User: The target is a response regulator receiver protein from Desulfobacca acetoxidans, possibly just one domain of it: MPETIVIIDDEPDLLDLLKLILTEKTDYTILTTTDPKQALDWHREHHADVFISDLRMPQMEGIELLKLVKDLDPDTPFIIMTAFGTIESAVEAMRQGAFDYITKPFRKEQILMTINKAFNQRRKSQARA

The starting design is an 81-residue minibinder: SFARRVQQLIDIYEIVRRYLPPAEFREVLREAQAENAEALREYGGPQGGETPREHFLRLFRMFIRALRRALRRFIERRKQQ

Here is the predicted structure of the unmutated complex.
Amino acid sequence: MPETIVIIDDEPDLLDLLKLILTEKTDYTILTTTDPKQALDWHREHHADVFISDLRMPQMEGIELLKLVKDLDPDTPFIIMTAFGTIESAVEAMRQGAFDYITKPFRKEQILMTINKAFNQRRKSQARA
Amino acid sequence: SFARRVQQLIDIYEIVRRYLPPAEFREVLREAQAENAEALREYGGPQGGETPREHFLRLFRMFIRALRRALRRFIERRKQQ
């Protein structure tokens, strides 16, 4: 069962770039979508291991998505990916249970380190079950 | 909004720039610029009904897509070594 990251952002060109970069640097399964409802459907069907999401999306705010993901599986690390001008929203998401945040633009080392920490936490949470 | 869309494209450019050492980024950028120059000759003029802001965003997105394609080619060449 491959470890899976779901990435949600309303900018499809960013999603295409992230898929390229993360596929080069990791063996994780990378699922990308601009649609938070599709991300939730994947989570219901396949229990994704890590979520990375922008906060500002026209269909659903990222904090709402965070709550829905946690309702389905409280042990799913949810990483916020945020632009510089939305740091206050990232802090609020952390108060609501987000695992961590990444600011755009990021370096590959930052995103890889954050992803690794999230998978370590996910594995620890699932080992106690 | 226009400012939000411009910032998203700038962020994508900066992620690519920071992904590679400077000499390798310059190589990828040159390839992207060459591809984009060709595309601009065919598609770079304003389209009917397009505002100046929409025209700018379309051109910027064309460049960003060329940059991503050049990065993909660079990564694929590196894997063949």

Where do they meet?

Reply: The target offers a nonpolar helical stretch, L14, L17, L20 and I21, beside the loop carrying P105 and F106. Around it lie acidic D10, E11, D13, D16, E24 and D54, and basic K25, R56, K104, R107 and K108. The binder covers this site with helices 1 and 3. All structures and binding changes here are computed, with none measured in the lab.

User: Where does the I64→K variant land relative to the starting design?

Reply: Far below it, with no reliable docking predicted. The binder's I64, on helix 3, only grazes target D13. Lysine might seem a good partner for that acid, but the isoleucine may be needed to support the binder's own packing.

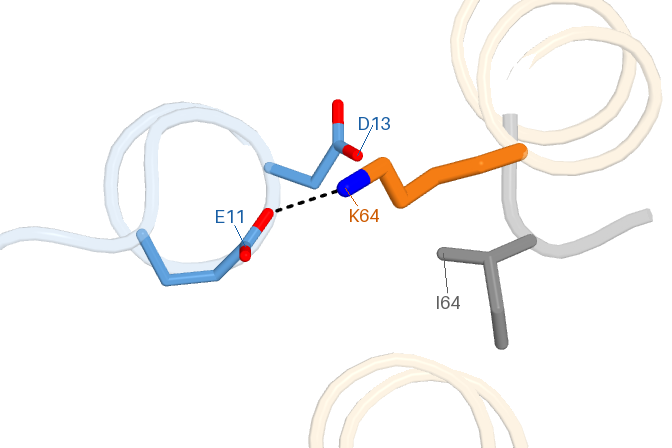
I64→K near target E11 and D13, with the old side chain gray, the new one orange and target residues blue. Dashes in these pictures mark polar contacts in a single prediction; only those that persist from model to model count as bonds in the text.

User: What would you expect from I15→V?

Reply: Weaker predicted binding. The binder's I15, on helix 1, rests against target L17, P105 and F106. Valine keeps those partners but is one carbon smaller, so it probably fills the space less well.

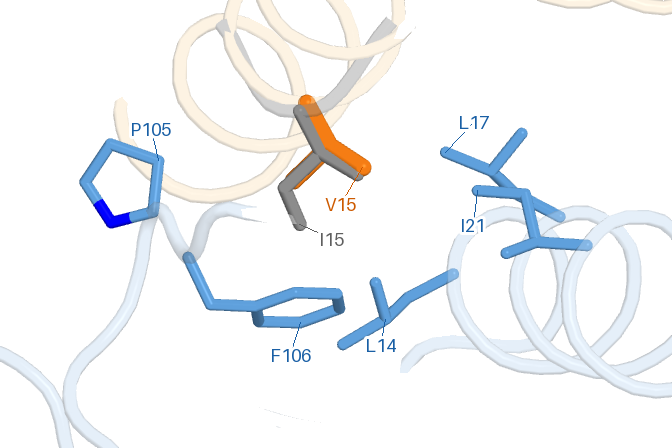
I15→V among target L14, L17, I21, P105 and F106.

User: What's the verdict on I75→R?

Reply: Strongly unfavorable, as the prediction no longer settles on a complex. The binder's I75, on helix 3, lies against target L20 and E24. Arginine could in principle pair with the glutamate, but nonpolar cover for the leucine seems to matter more.

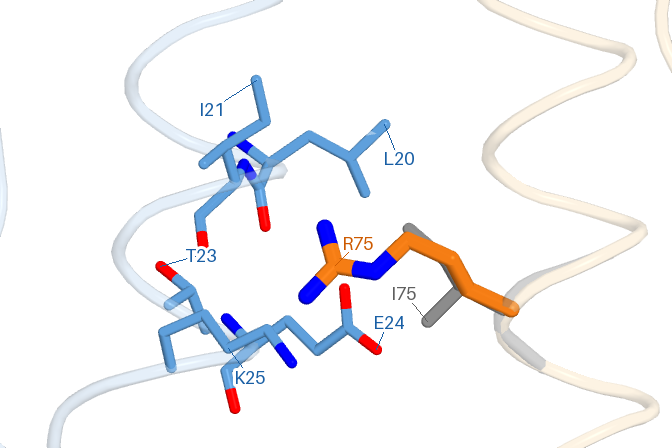
I75→R overlaid on the earlier design's pose, near target L20, I21, E24 and K25.

User: Where does R4→H land?

Reply: On par in the predictions. The binder's R4, on helix 1, forms salt bridges with target D10 and D54 and a hydrogen bond to the backbone of R56. Histidine merely brushes D10, so that elaborate network apparently adds little.

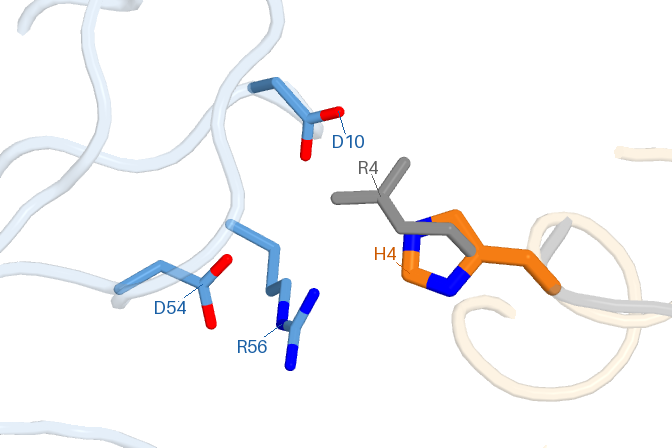
R4→H with target D10, D54 and R56.

User: What should I expect from I12→R?

Reply: Much weaker predicted binding, with no dependable placement on the target. The binder's I12, on helix 1, fits against target E11, D13 and L14. Despite the nearby acids, a long, charged side chain probably cannot replace that compact, nonpolar fit.

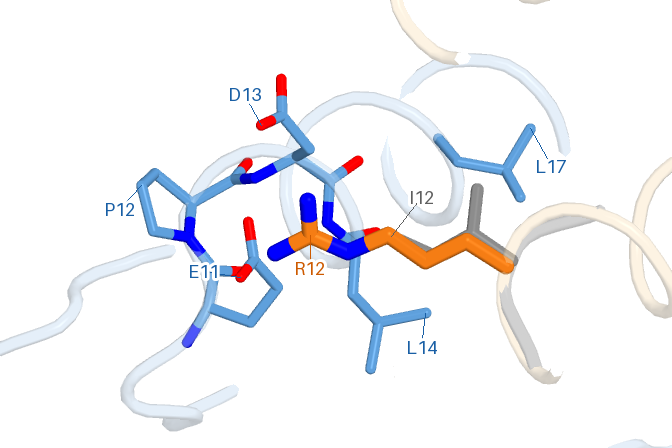
I12→R overlaid on the earlier design's pose, near target E11, D13, L14 and L17.

User: How is L71→R judged?

Reply: Very unfavorably, since the modelled binding mode becomes uncertain. The binder's L71, on helix 3, meets target L20. Leucine against leucine shields both from water, whereas arginine would likely bring a charge into a greasy patch.

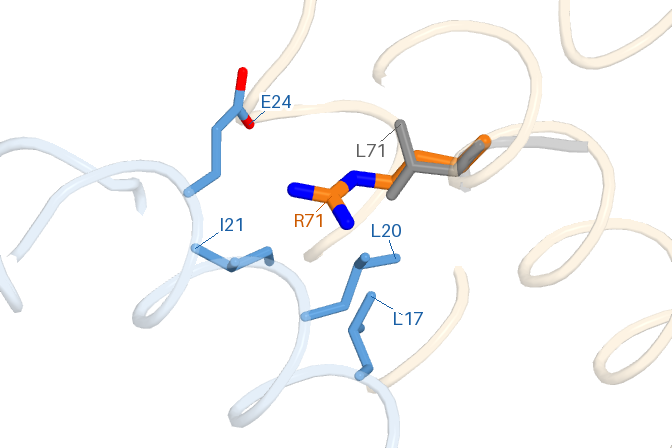
L71→R overlaid on the earlier design's pose, near target L17, L20, I21 and E24.

User: Where does I15→L fall?

Reply: Far below the starting design, and no convincing complex is predicted. Leucine is the same size as isoleucine but branches farther from the backbone. The space by target L17, P105 and F106 therefore seems to select for shape as well as nonpolar character.

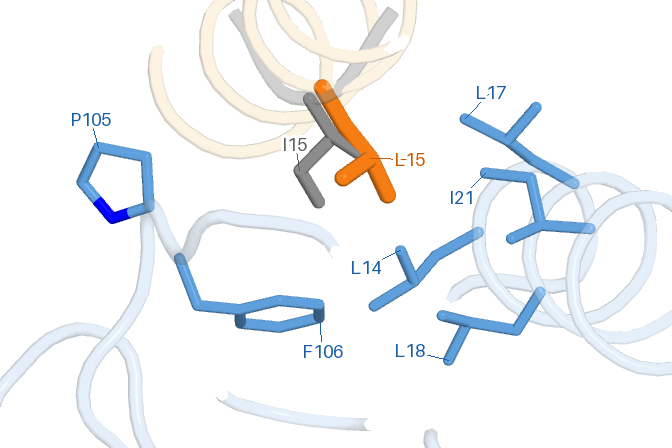
I15→L among target L14, L17, L18, I21, P105 and F106.

User: What would you expect with R68→I?

Reply: Much stronger predicted binding, making this the working design. The binder's R68, on helix 3, forms salt bridges with target D13 and D16, while isoleucine simply leans on D13. The contacts alone don't explain the gain, though a compact, nonpolar residue may suit a spot so near target L17 and L20.

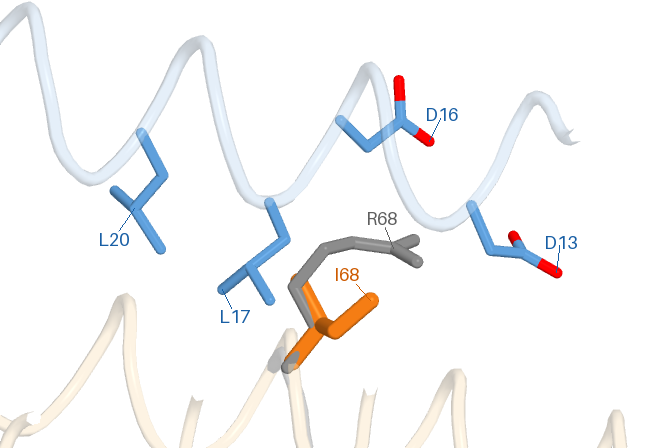
R68→I with target D13, D16, L17 and L20.

User: What's the verdict on R5→T?

Reply: Indifferent, with no real change predicted, so the working design keeps R5. On helix 1, this arginine pairs with target D10. Threonine has no lasting target contact, while binder R4 now rests against target R56. The salt bridge looks dispensable.

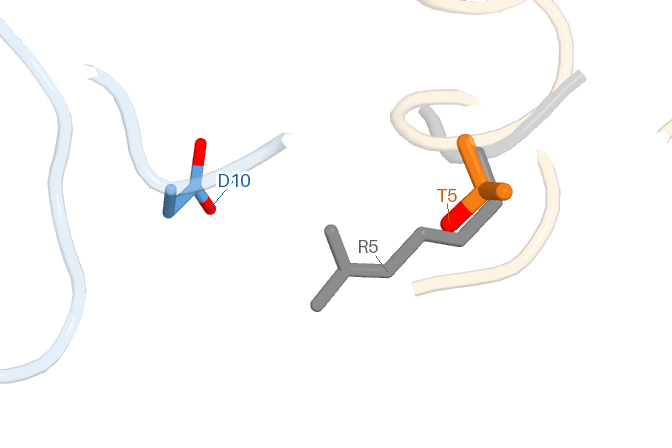
R5→T near target D10.

User: Where does Y19→D land relative to the working design?

Reply: Below it in predicted binding. The binder's Y19, on helix 1, lies against target I21, K25 and K108 and hydrogen-bonds to E24. Aspartate still touches I21, keeps the backbone hydrogen bond to K108 and adds a salt bridge there. However, it loses K25 and puts a negative charge beside E24, which together probably outweigh the new pairing.

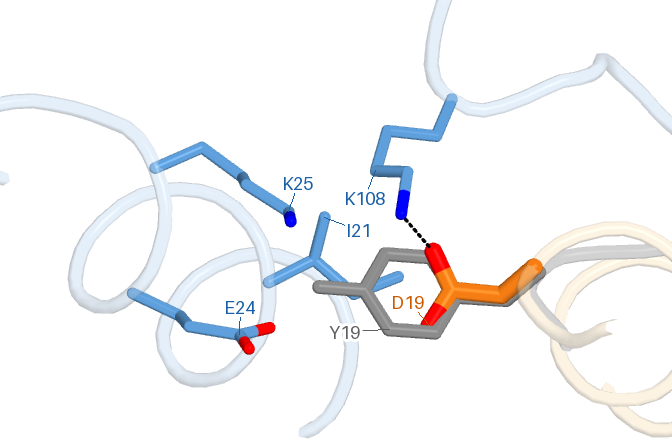
Y19→D with target I21, E24, K25 and K108.

User: What should I expect from R18→F?

Reply: Stronger predicted binding, so it joins R68→I in the working design. The binder's R18, on helix 1, touches target P105 and R107 and hydrogen-bonds to the P105 backbone. Phenylalanine gives up that bond but keeps both neighbors. Its ring plausibly offers a better packing surface while removing a positive charge beside R107.

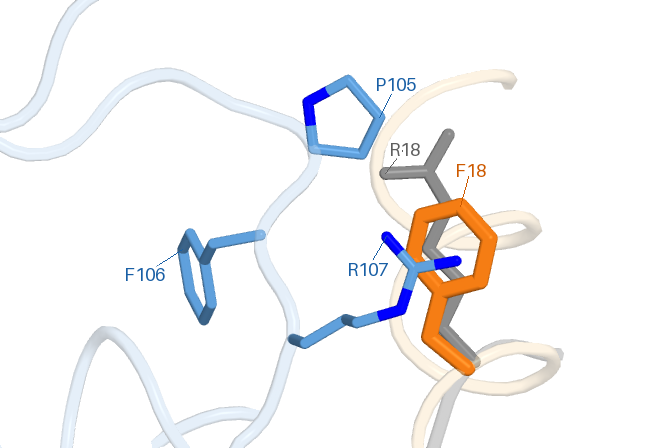
R18→F with target P105, F106 and R107.

User: How does I68→P fare?

Reply: Very poorly in the predictions, so I68 stays. The contact moves from target D13 to L17, and binder K79 picks up a salt bridge with target E24. Proline lacks the backbone hydrogen needed for helical bonding, so it likely distorts helix 3.

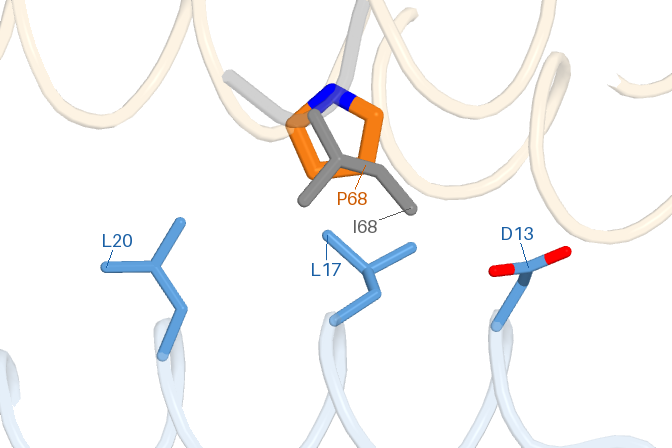
I68→P with target D13, L17 and L20.

User: Where does L9→V land?

Reply: Level with the working design in the predictions, and it is not kept. The binder's L9, on helix 1, scarcely reaches target E11, and valine has no persistent contact. At target D13, binder I64 gains a contact while binder R61 loses its salt bridge, with no evident net effect.

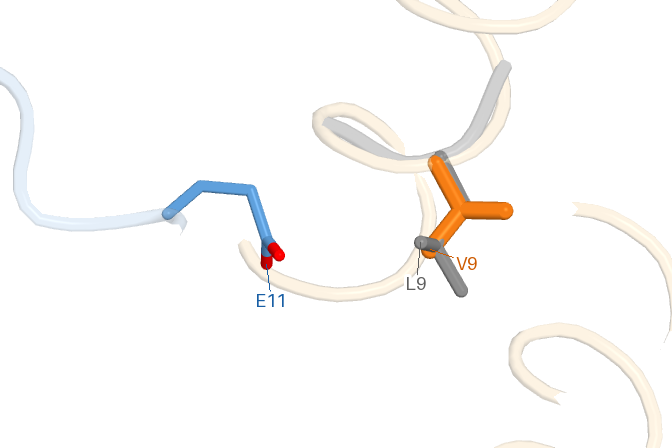
L9→V near target E11.

User: What would you expect from D11→T?

Reply: Stronger predicted binding, and the working design takes this substitution too. The binder's D11, on helix 1, touches target K104 without forming a salt bridge. Threonine keeps that contact and adds target P105. Its methyl group probably suits the proline ring and the lysine's carbon chain better than a carboxylate does.

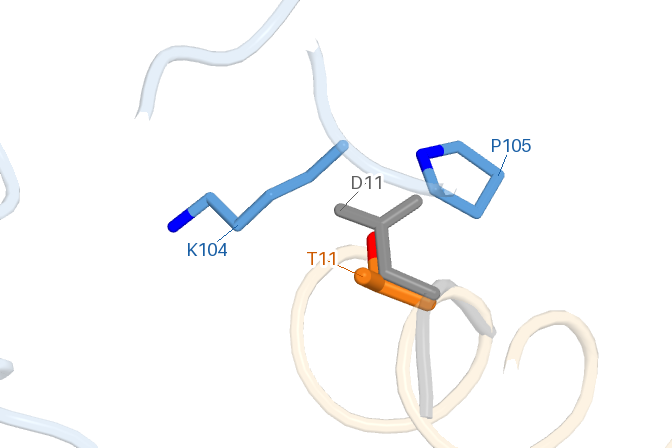
D11→T with target K104 and P105.

User: What's the verdict on I15→F?

Reply: Strongly unfavorable for predicted binding. Phenylalanine keeps target L17 and F106, loses P105 and reaches I21, R107 and K108. Binder I12 also meets target L17, and binder K79 pairs with target E24. These shifts suggest that the ring forces a poorer fit. Like valine and leucine, it fails to match isoleucine here.

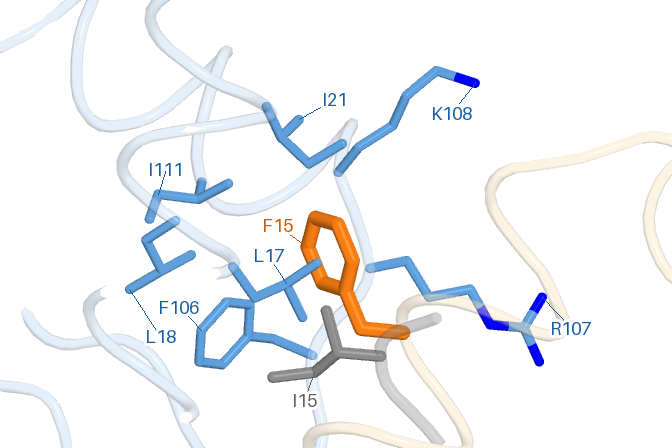
I15→F among target L17, I21, F106, R107 and K108.

User: Where does R65→W fall?

Reply: Below the working design, according to the prediction. The binder's R65, on helix 3, both lies against target D13 and forms a salt bridge with it. Tryptophan offers only a hydrogen bond, so this position seems to benefit from a flexible, positive side chain.

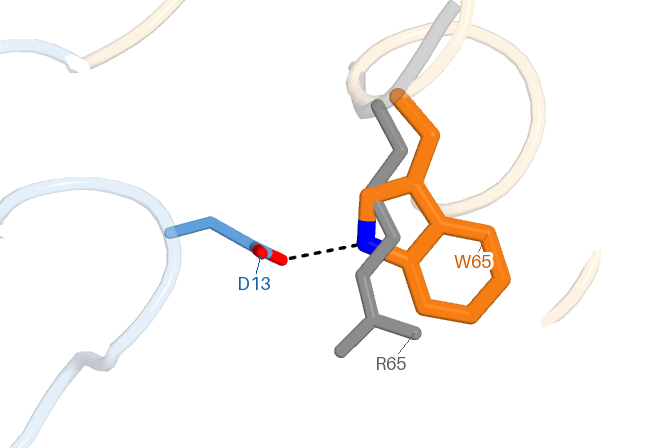
R65→W beside target D13.

User: What should I expect with R72→V?

Reply: Weaker predicted binding. At this helix 3 position, both arginine and valine touch target L20. Binder I75 loses its contact with target E24, while binder K79 gains a salt bridge there. The cause is unclear, though valine's shorter reach and lower helix propensity could alter how the helix sits.

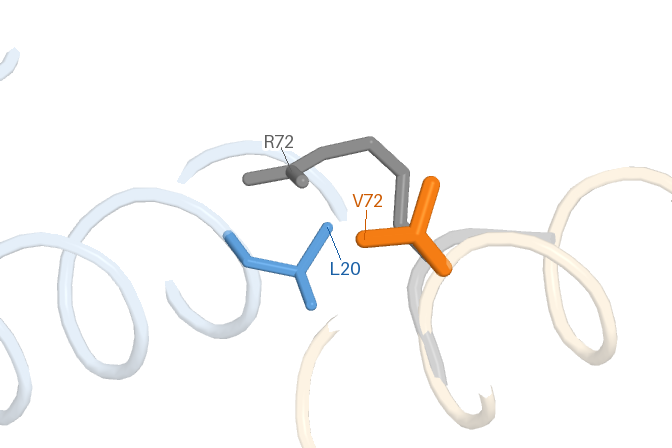
R72→V beside target L20.

User: How is R4→T judged?

Reply: As neutral in the predictions, so R4 remains. Threonine gives up the links to target D10, D54 and R56, but also removes a positive charge near R56. As with histidine, the position appears tolerant, perhaps because attraction and repulsion partly cancel.

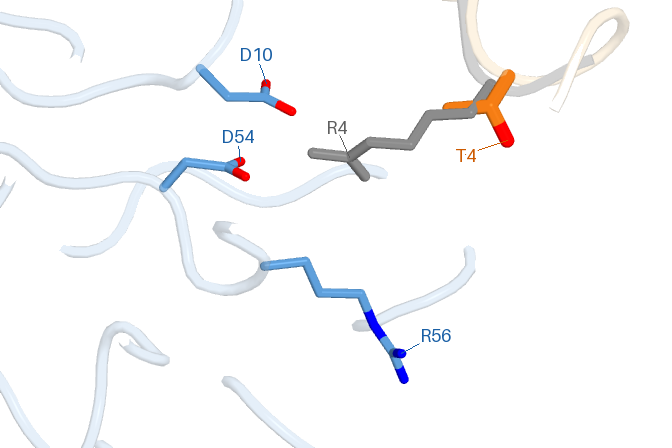
R4→T with target D10, D54 and R56.

User: Where does R41→A land?

Reply: On par in predicted binding, and it is not carried forward. Position 41 is on the binder's helix 2, where neither arginine nor alanine makes a sustained contact with the target.

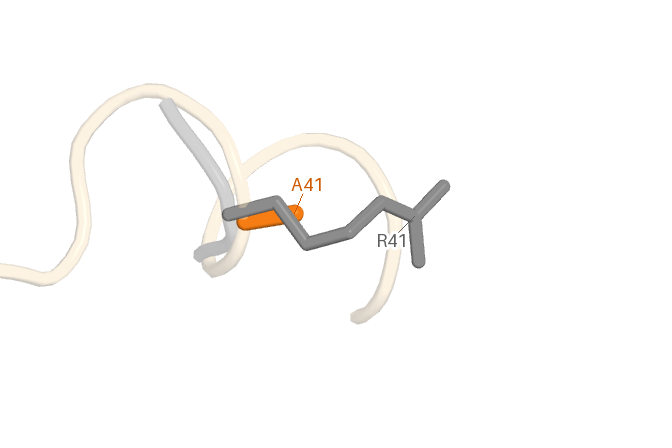
R41→A, with no target residue close enough to be drawn.

User: Which design is best overall?

Reply: The one carrying D11→T + R18→F + R68→I, which has a confidently modelled interface and is predicted to bind far better than the start: SFARRVQQLITIYEIVRFYLPPAEFREVLREAQAENAEALREYGGPQGGETPREHFLRLFRMFIRALIRALRRFIERRKQQ

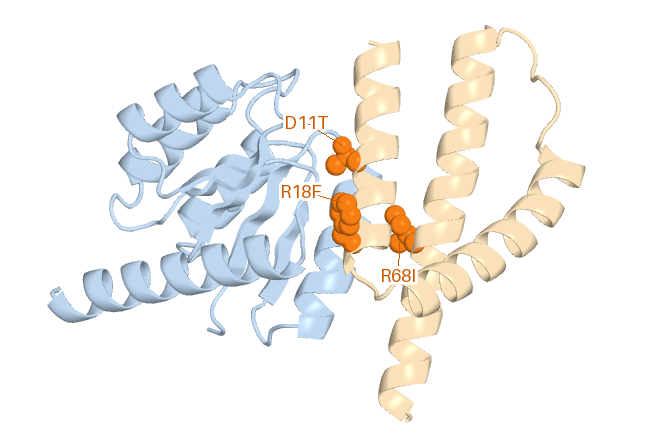
The final complex, with the target pale blue, the binder pale orange and side chains that differ from the start as orange spheres.

User: What does this target want from a binder?

Reply: The predictions favor a well-fitted nonpolar center. On binder helix 1, that means I12 against target L14 and its neighbors, and I15 against target L17, P105 and F106, where isoleucine beats smaller, larger and differently branched alternatives. On helix 3, it means L71 and I75 over target L20, with isoleucine at 64 and 68.

Along the target's K104 to R107 loop, they favor uncharged side chains that pack: threonine at binder position 11 and phenylalanine at 18, whose ring rests on target R107 in the final model. They also favor keeping binder Y19 by target I21 and E24, R65 paired with target D13, and R72 over target L20. Binder positions 4, 5, 9 and 41 tolerate the substitutions tried.

The changes to avoid are positive charges at binder positions 12, 64, 71 and 75, an acid at 19 and proline within helix 3. Salt bridges alone are a poor guide here, since the largest predicted gain comes from trading an arginine's ion pairs for a compact, nonpolar side chain.